The target is a GntR family transcriptional regulator from Pseudomonadota.

Target sequence: MAYHWNDSQPIYLQLADQIKDLILNEDVTTGEALPSVRQLAIDYQVNPITVSKSYQILVDEDLITKKRGLGMFVSDHAKKILHQQQRQEFIDHQWPQVLHKIAQLDIDIDALIESLEKTGRKP

Starting nanobody, numbered sequentially along the chain: QVQLQESGGGLVQAGGSLRLSCAASGSTSRINVTGWYRQAPGKQRELLASITSNGSTNYADSVKDRFTISRDNAKNTVYLQINSLKPEDTAVYYCNSRKRLFPLWTKQYWGQGTQVTVSS

Folding the sequences together gives this model.
């Protein structure tokens, strides 16, 4: 089955985000190799330049490193960096949008608070 | 990462039945196939049944009339009903899930296994 890209974002951003999710979820971990640019381009049926751009974003953010002659590898601090990035993005941008929607739709706040308490309240 | 926990094994008399459970936790999105395997002492691990994310099932010929694989998506749990058990079904039963990291790249996760012992 061919992979379906979201038309509202450049493919290289979506691919970079997918790789970030794999790192954050520990599906690939420190020191593991990622597929080569050519291998991943064939896999997703995209231009190799698109994969190269995705990998360059990840390199620029210190999430992966290039080891000459060996390929691209997950960096030692990648999960920590991603956790901080994702936490900050949620607090600064996503949560305010959720709060706006709650107000806009008159959603019952008590039900939401109960839901949050079930999901992961620490003792 | 995916953690798999098997349960439901035990001692049973020949002709009996057990239902094995494989509960998945962690990052379970993109799991595309879950299968049940078994390994008797001194033998290679063998695939018994598998179920895809779309619900398609496959069975080894040796068990397809006696074993049934099913899924409860709400519980992230895959079951193996094992009926008409024989002493030769005695083995450690393992759950395996395959997670698709990229369209052509998968990573496998194994549980620790549950012992099934069938007495004559």
């Amino acid at each position: 089955m061919a992979y379906h890209w979201n038309d509202s974002q450049p493919i290289y951003l979506q691919l970079a985000d997918q790789i970030k999710d794999l790192i954050l979820n520990e599906d690939v971990t420190t020191g593991e190799a990622l597929p080569s640019v050519r291998q991943l381009a064939i896999d997703y049926q995209v231009n190799p330049i698109t994969v190269s751009k995705s990998y360059q974003i990840l390199v620029d953010e210190d999430l992966i490193t290039k080891k000459r002659g060996l390929g691209m590898f997950v960096s030692d601090h990648a999960k920590k960096i991603l956790h901080q990035q994702q936490r900050q993005e949620f607090i600064d941008h996503q949560w305010p949008q959720v709060l706006h929607k709650i107000a806009q739709l008159d959603i019952d706040i008590d039900a939401l608070i109960e839901s949050l308490e079930k999901t992961g309240r620490k003792p | 990462q995916v953690q798999l926990q098997e349960s439901g094994g035990g001692l049973v008399q020949a002709g009996g039945s057990l239902r094995l459970s494989c509960a998945a936790s962690g990052s379970t999105s993109r799991i595309n196939v879950t299968g049940w395997y078994r390994q008797a002492p001194g033998k290679q691990r063998e695939l018994l049944a598998s179920i895809t994310s779309n619900g398609s099932t496959n069975y080894a010929d040796s068990v397809k009339d006696r074993f049934t694989i099913s899924r409860d998506n709400a519980k992230n749990t895959v079951y193996l009903q094992i009926n008409s058990l024989k002493p030769e079904d005695t083995a450690v039963y393992y759950c395996n899930s395959r997670k698709r990291l990229f369209p052509l790249w998968t990573k496998q996760y194994w549980g620790q296994g549950t012992q099934v012992t069938v007495s004559s």

All structures and binding outcomes described here are computed predictions, not measurements.

The first variant makes the swap F102L in the binder's CDR3, where Phe102 lies against target Ile19, Leu22, Pro35, Leu40 and Tyr44. It underperforms the starting design in silico, so that design remains the reference. The variant has no reliable placement on the target. Leucine may fill this broad, mostly hydrophobic patch less well in the starting loop.

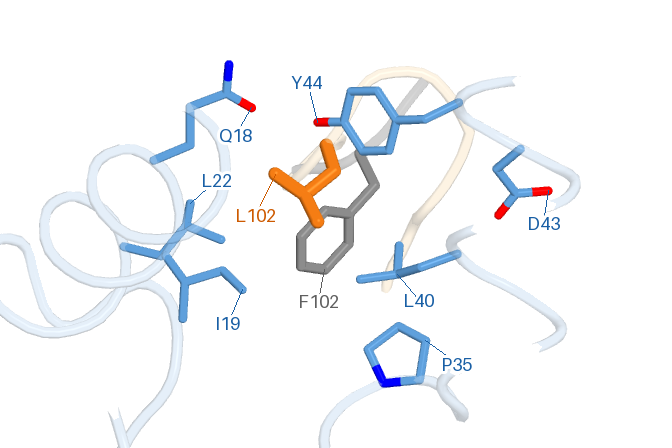
F102L near target Ile19, Leu22, Pro35, Leu40 and Tyr44, with the old side chain in gray, the new one in orange and target residues in blue. Only one of the repeated predictions is pictured each time, with dashes for its possible hydrogen bonds; only those that persist from model to model count as bonds in the text.

L104R changes a CDR3 leucine that touches target Asp43 and hydrogen-bonds to it through the backbone. The modelled interaction gets stronger, and this variant becomes the reference. Arg104 still touches Asp43, without the hydrogen bond, and binder Arg30 gains a contact with target Leu22. A positive charge plausibly suits the acidic neighbor, although no salt bridge appears.

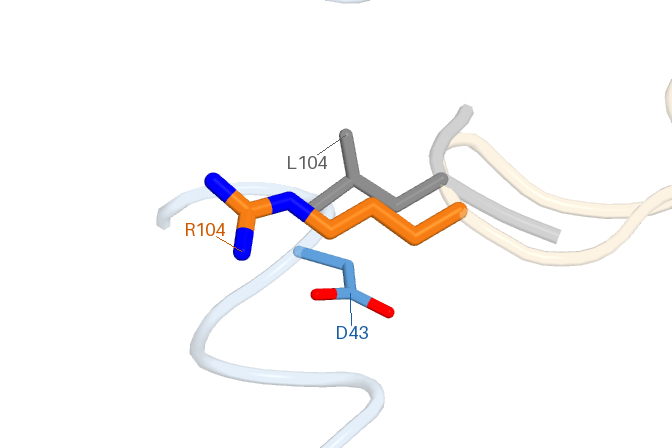
L104R beside target Asp43.

P103A replaces the CDR3 proline that rests against target Asp43 and Tyr44. In silico, the variant underperforms by a wide margin and is dropped. Its position on the target is uncertain. Proline restricts backbone motion, which may matter while the loop has Phe102 to hold in place.

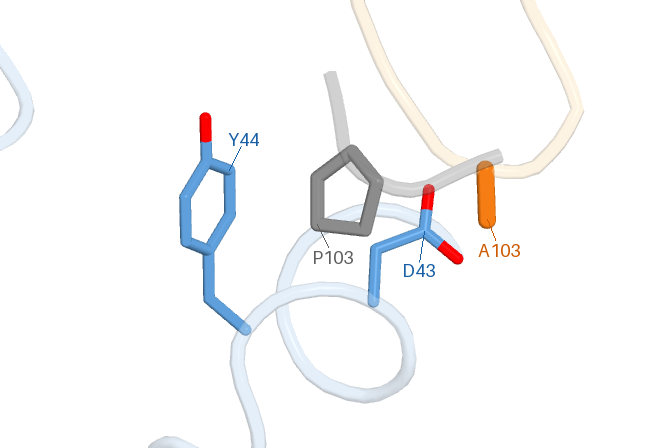
P103A with target Asp43 and Tyr44.

In CDR1, S27L alters a serine that touches and hydrogen-bonds to target Asn25. The modelled interaction gets much weaker, and Ser27 stays. No dependable binding arrangement emerges. Leucine lacks a hydroxyl and adds bulk, and either difference could be costly beside a polar amide.

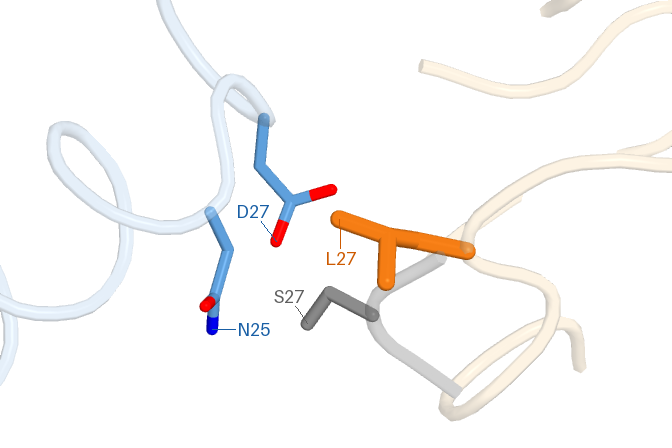
S27L near target Asn25 and Asp27.

S27V, R30I and F102Q are combined in one variant. In the reference, Ser27 hydrogen-bonds to target Asn25, Arg30 touches target Leu22, and Phe102 covers the hydrophobic patch. The combination greatly underperforms in silico and is set aside. It cannot be placed with confidence. Losing the hydroxyl and bringing a polar glutamine to a nonpolar surface are both plausible costs, but their effects cannot be separated.

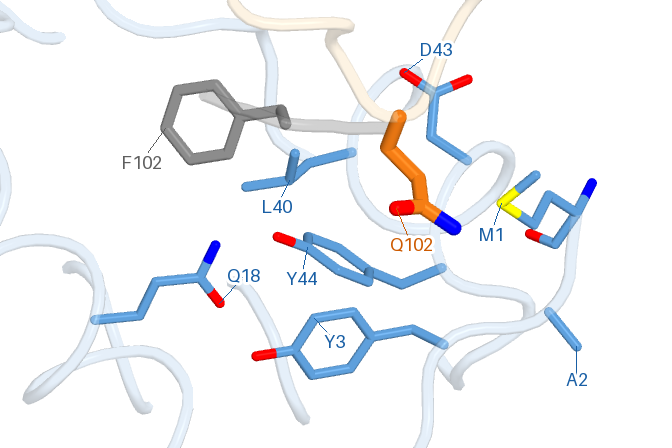
F102Q, with the variant laid onto the earlier design's pose, near target Tyr3, Gln18, Leu40, Asp43 and Tyr44.

Another variant joins P103I, R104L and Y109R, all in CDR3. Pro103 contacts target Asp43 and Tyr44, Arg104 touches Asp43, and Tyr109 hydrogen-bonds to target Asp27. A much weaker modelled interaction results, so none is kept. The binding arrangement is unresolved. The variant undoes the favorable L104R and removes the proline, though no single swap can be blamed.

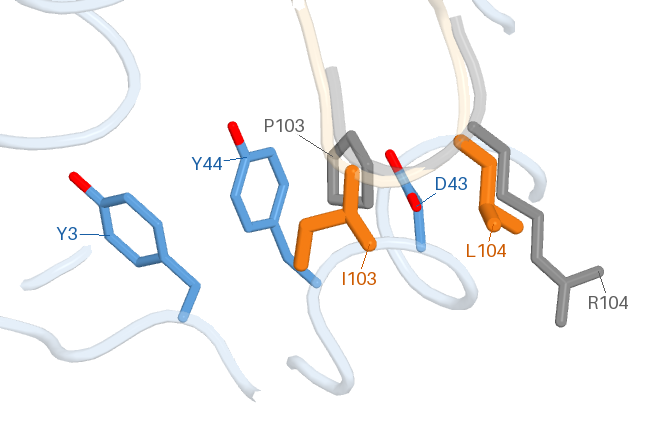
P103I and R104L near target Tyr3, Asp43 and Tyr44.

F102L is now tried with Arg104 present, again replacing the ring that spans the patch from target Ile19 to Tyr44. The variant underperforms in silico and is not retained. Leu102 reaches target Leu22, Pro35 and Tyr44 but misses Ile19 and Leu40. Binder Trp105 gains target Val28, while binder Arg30 loses Leu22. With proline next door, leucine seems to cover the patch incompletely.

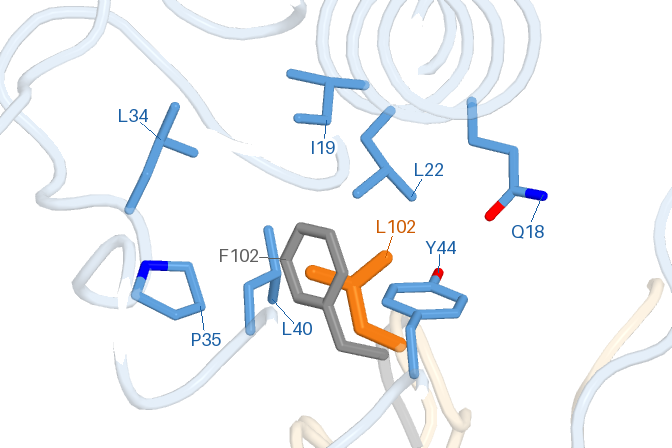
F102L among target Ile19, Leu22, Pro35, Leu40 and Tyr44.

K107R exchanges a CDR3 lysine that hydrogen-bonds to the backbone of target Asp27 and forms a salt bridge with target Glu32. The modelled interaction is essentially unchanged, and the reference keeps lysine. Arg107 makes the same contacts, suggesting that either long, positively charged side chain can serve here.

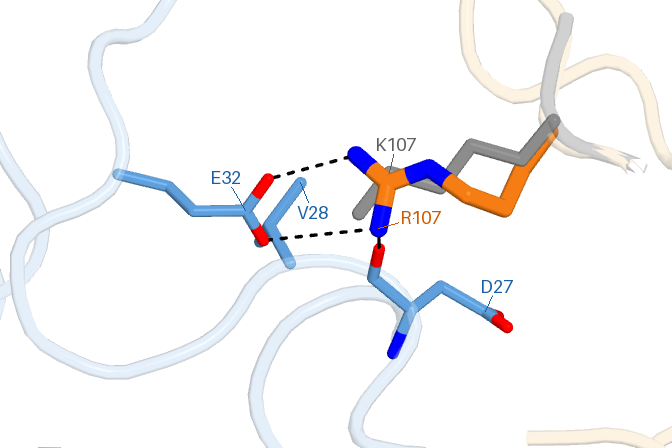
K107R with target Asp27, Val28 and Glu32.

L101F acts on the CDR3 leucine lying against target Leu22 and Asp27. This variant falls far short of the reference in silico and is discarded. The prediction does not settle on a binding position. A rigid aromatic ring may be too large for the space that leucine occupies.

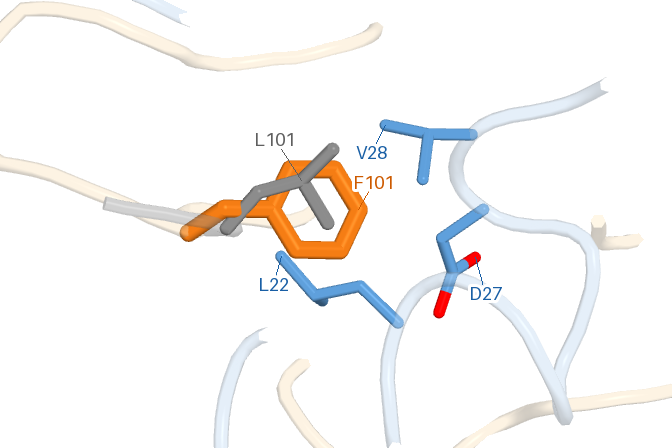
L101F near target Leu22, Asp27 and Val28.

F102W, P103W and K107Y together change the binder's contacts with the hydrophobic patch, with target Asp43 and Tyr44, and with target Asp27 and Glu32, respectively. The modelled interaction weakens sharply, and the reference stands. No trustworthy pose is obtained. Adjacent tryptophans could crowd the loop tip, and tyrosine cannot form the lysine's salt bridge, but the individual costs are unknown.

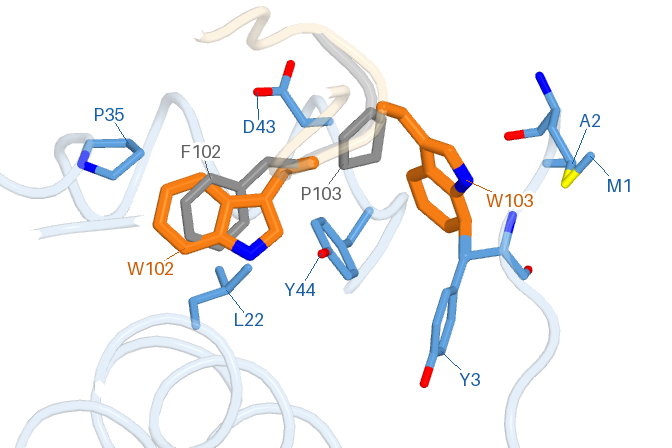
F102W and P103W near target Tyr3, Leu22, Pro35, Asp43 and Tyr44.

L101Y returns to the leucine that touches target Leu22 and Asp27. The variant underperforms heavily in silico, so Leu101 remains. As with phenylalanine, its placement is uncertain. A hydroxyl that might have bonded to Asp27 brings no rescue, consistent with the ring being a poor fit.

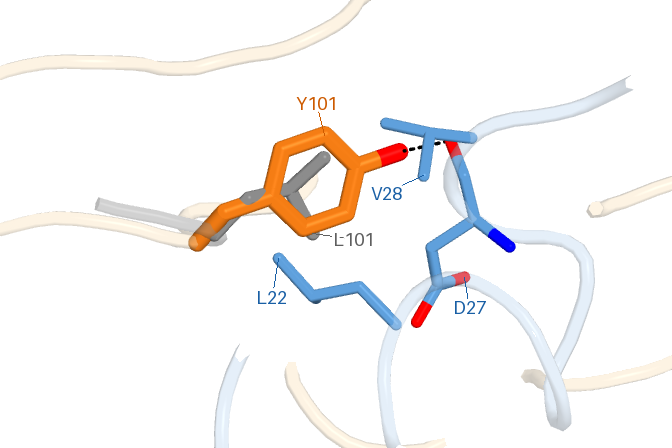
L101Y near target Leu22, Asp27 and Val28.

Y109R, taken alone, replaces the tyrosine that hydrogen-bonds to target Asp27. It performs on a par with the reference in silico and is not adopted. Arg109 finds no lasting partner, and the hydrogen bonds from binder Gln1 to target Asp27 and from binder Ser27 to target Asn25 also disappear. The tyrosine's bond thus appears dispensable, and this swap alone is unlikely to explain the result of the earlier combination containing it.

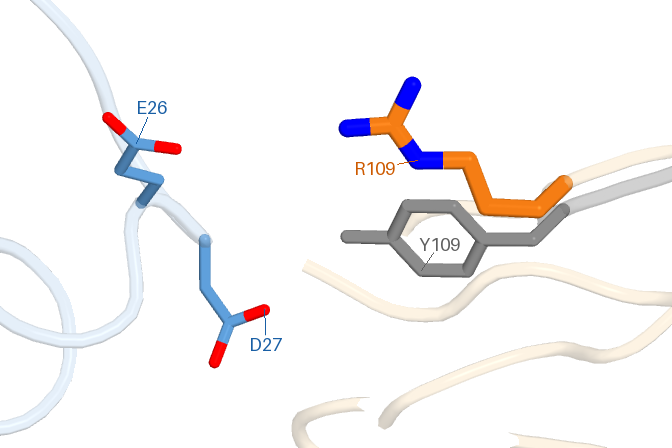
Y109R beside target Glu26 and Asp27.

F102L, P103A and Y109W are introduced together. Phe102 covers the hydrophobic patch, Pro103 meets target Asp43 and Tyr44, and Tyr109 bonds to target Asp27. The variant outperforms the reference in silico and takes its place, carrying all three swaps forward. Leu102 contacts target Ile19, Leu22 and Leu40, while Ala103 keeps the proline's partners and adds a backbone hydrogen bond to Tyr44. Trp109 only grazes Asp27. Binder Trp105 gains target Val28, Ser27 loses its bond to target Asn25, and Arg30 leaves Leu22.

F102L and P103A were each unfavorable alone, so their effects depend on context. Alanine frees the loop and supplies a backbone NH that proline lacks, which may let leucine sit differently. A contribution from Trp109 cannot be excluded.

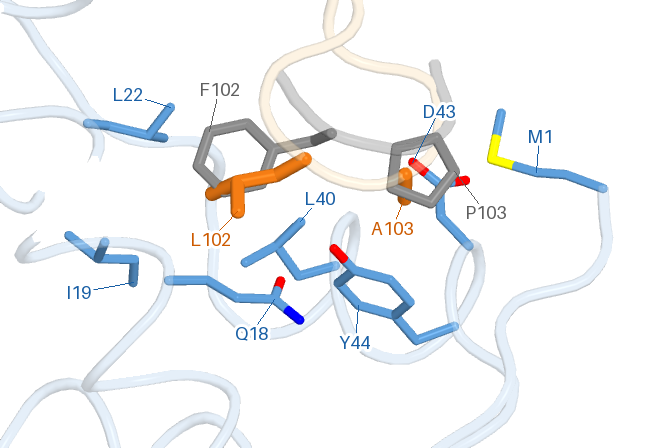
F102L and P103A among target Ile19, Leu22, Leu40, Asp43 and Tyr44.

N32I changes a CDR1 asparagine with no persistent target contact. The modelled interaction strengthens, making this variant the reference. Ile32 also stays off the target. Binder Ser27 regains its hydrogen bond to target Asn25, while binder Gln1 loses a backbone bond with target Glu26. The contacts do not clearly explain the gain, which may come indirectly from loop shape.

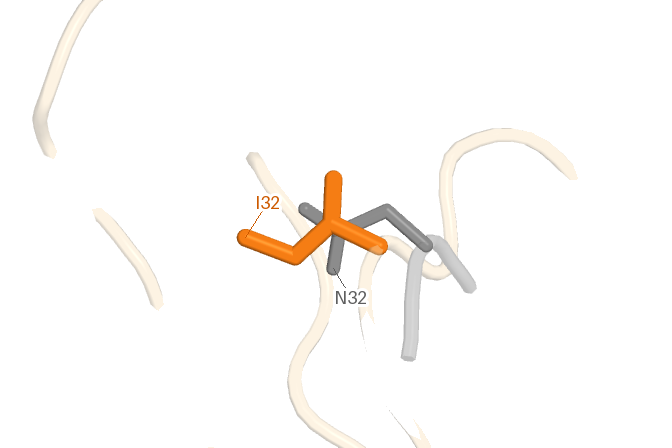
N32I, with no target residue close enough to be drawn.

L101K puts a lysine in place of the leucine adjoining target Leu22 and Asp27. The modelled interaction becomes far weaker, and the swap is dropped. The variant has no well-defined pose. Despite the nearby acid, the position seems to need a compact nonpolar group against Leu22.

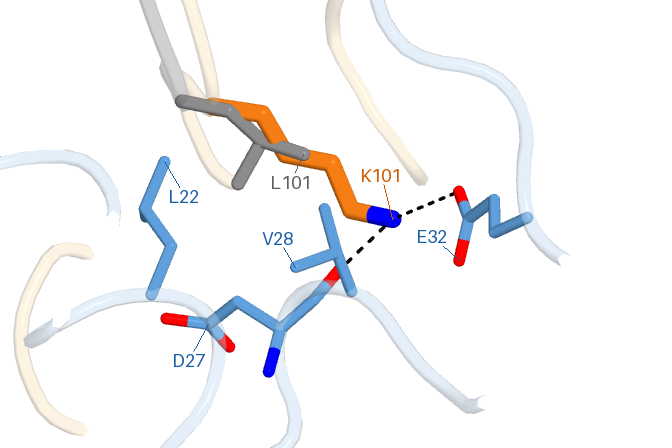
L101K near target Leu22, Asp27, Val28 and Glu32.

A103K replaces an alanine that, in the current reference, touches target Tyr3, Asp43 and Tyr44 and makes a backbone hydrogen bond to Tyr44. In silico it underperforms, leaving Ala103 in place. Lys103 preserves the bond and the Asp43 and Tyr44 contacts but loses Tyr3, while binder Leu102 gains Tyr44. No salt bridge forms, and the long side chain may fit less neatly than a methyl group.

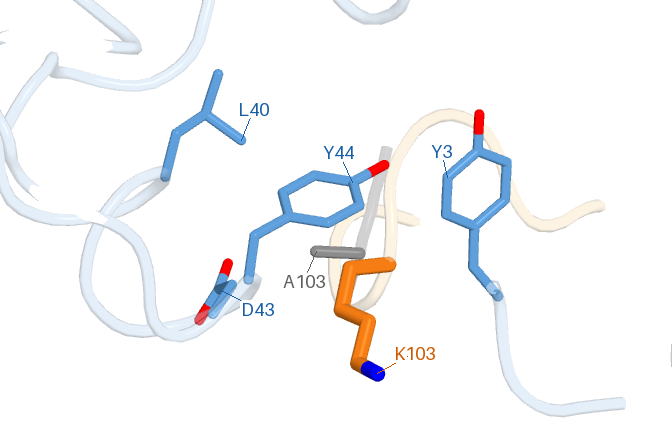
A103K with target Tyr3, Leu40, Asp43 and Tyr44.

L102Y changes the leucine seated against target Ile19, Leu22 and Leu40. The variant underperforms by a large margin in silico and is not kept. Tyr102 retains Leu22 and Leu40 and reaches Pro35 and Tyr44, but loses Ile19. Binder Ala103 loses its bond to Tyr44, and binder Trp105 loses target Val28 and Leu34. The larger, hydroxyl-bearing ring probably displaces its neighbors in this version of the loop.

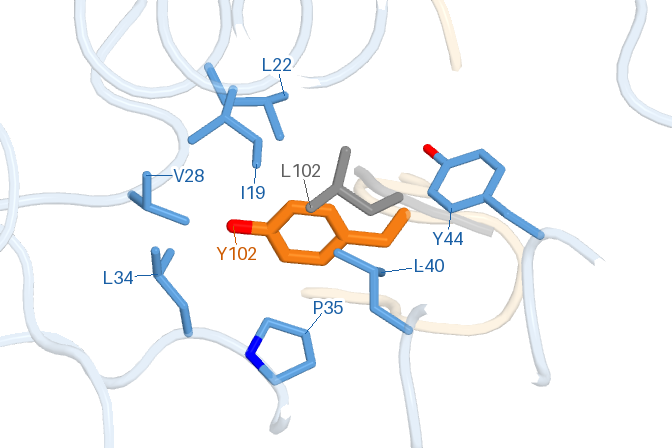
L102Y among target Ile19, Leu22, Val28, Leu34, Pro35, Leu40 and Tyr44.

N54D, L101I and R104G make up the next variant. Asn54 in CDR2 has no stable target contact, Leu101 touches target Leu22 and Asp27, and Arg104 touches target Asp43. The modelled interaction stays about level, and the reference is retained. Asp54 remains off the target, Ile101 keeps the leucine's partners, and Gly104 only brushes Asp43. Binder Leu102 gains target Pro35 and Tyr44, while Trp109 loses Asp27. Isoleucine seems tolerated and arginine not essential, although opposing effects could cancel.

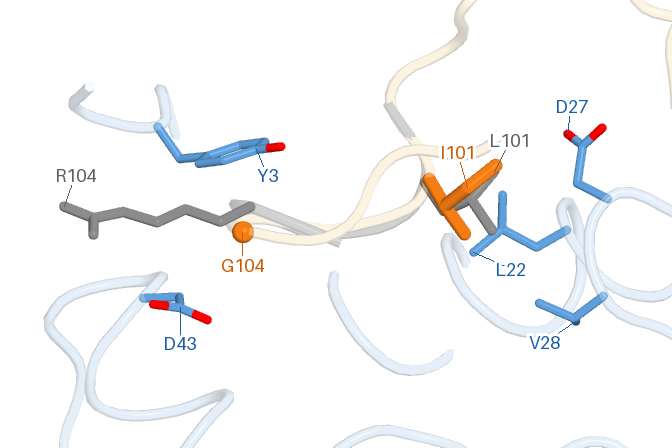
L101I and R104G near target Tyr3, Leu22, Asp27, Val28 and Asp43.

The best design overall carries N32I, F102L, P103A, L104R and Y109W. It far outperforms the starting nanobody in silico, and its predicted interface is of moderate confidence.

Final sequence: QVQLQESGGGLVQAGGSLRLSCAASGSTSRIIVTGWYRQAPGKQRELLASITSNGSTNYADSVKDRFTISRDNAKNTVYLQINSLKPEDTAVYYCNSRKRLLARWTKQWWGQGTQVTVSS

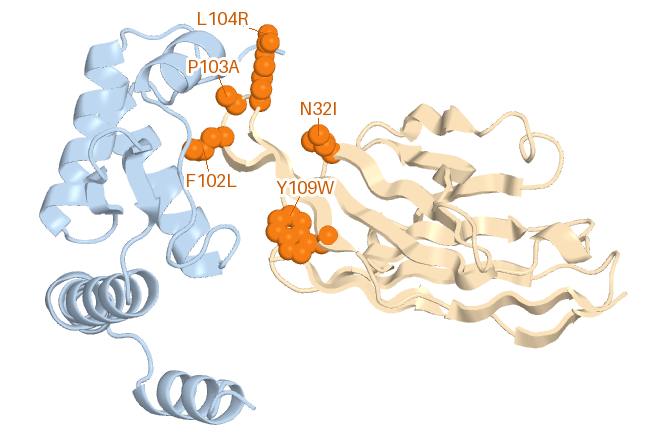
The whole final complex, with the target in pale blue, the binder in pale orange and side chains that differ from the start as orange spheres.

Against this target, the predictions favor a CDR3 that covers the hydrophobic surface with closely fitted side chains. Binder position 101 suits leucine, or possibly isoleucine, against target Leu22, whereas aromatic rings and lysine fare badly. Positions 102 and 103 are best chosen as a pair. Phenylalanine is preferred beside proline, but the best design, which also has Trp109, uses leucine against target Ile19, Leu22 and Leu40, with a small alanine whose backbone bonds to target Tyr44. In that setting, tyrosine at 102 and lysine at 103 are disfavored. Binder Trp105, never varied, extends the nonpolar contact to target Val28, Leu34 and Pro35.

Around this core, the predictions favor polar partners. Binder Lys99, also never varied, pairs with target Asp27, and lysine or arginine at 107 pairs with target Glu32. Arginine is preferred to leucine at 104 beside target Asp43, and a small, hydrogen-bonding serine is favored at 27 beside target Asn25. Position 109 appears permissive, and isoleucine at binder position 32 helps without direct contact. The main things to avoid are extra bulk or charge at positions 101 to 103 and a hydrophobic replacement for binder Ser27.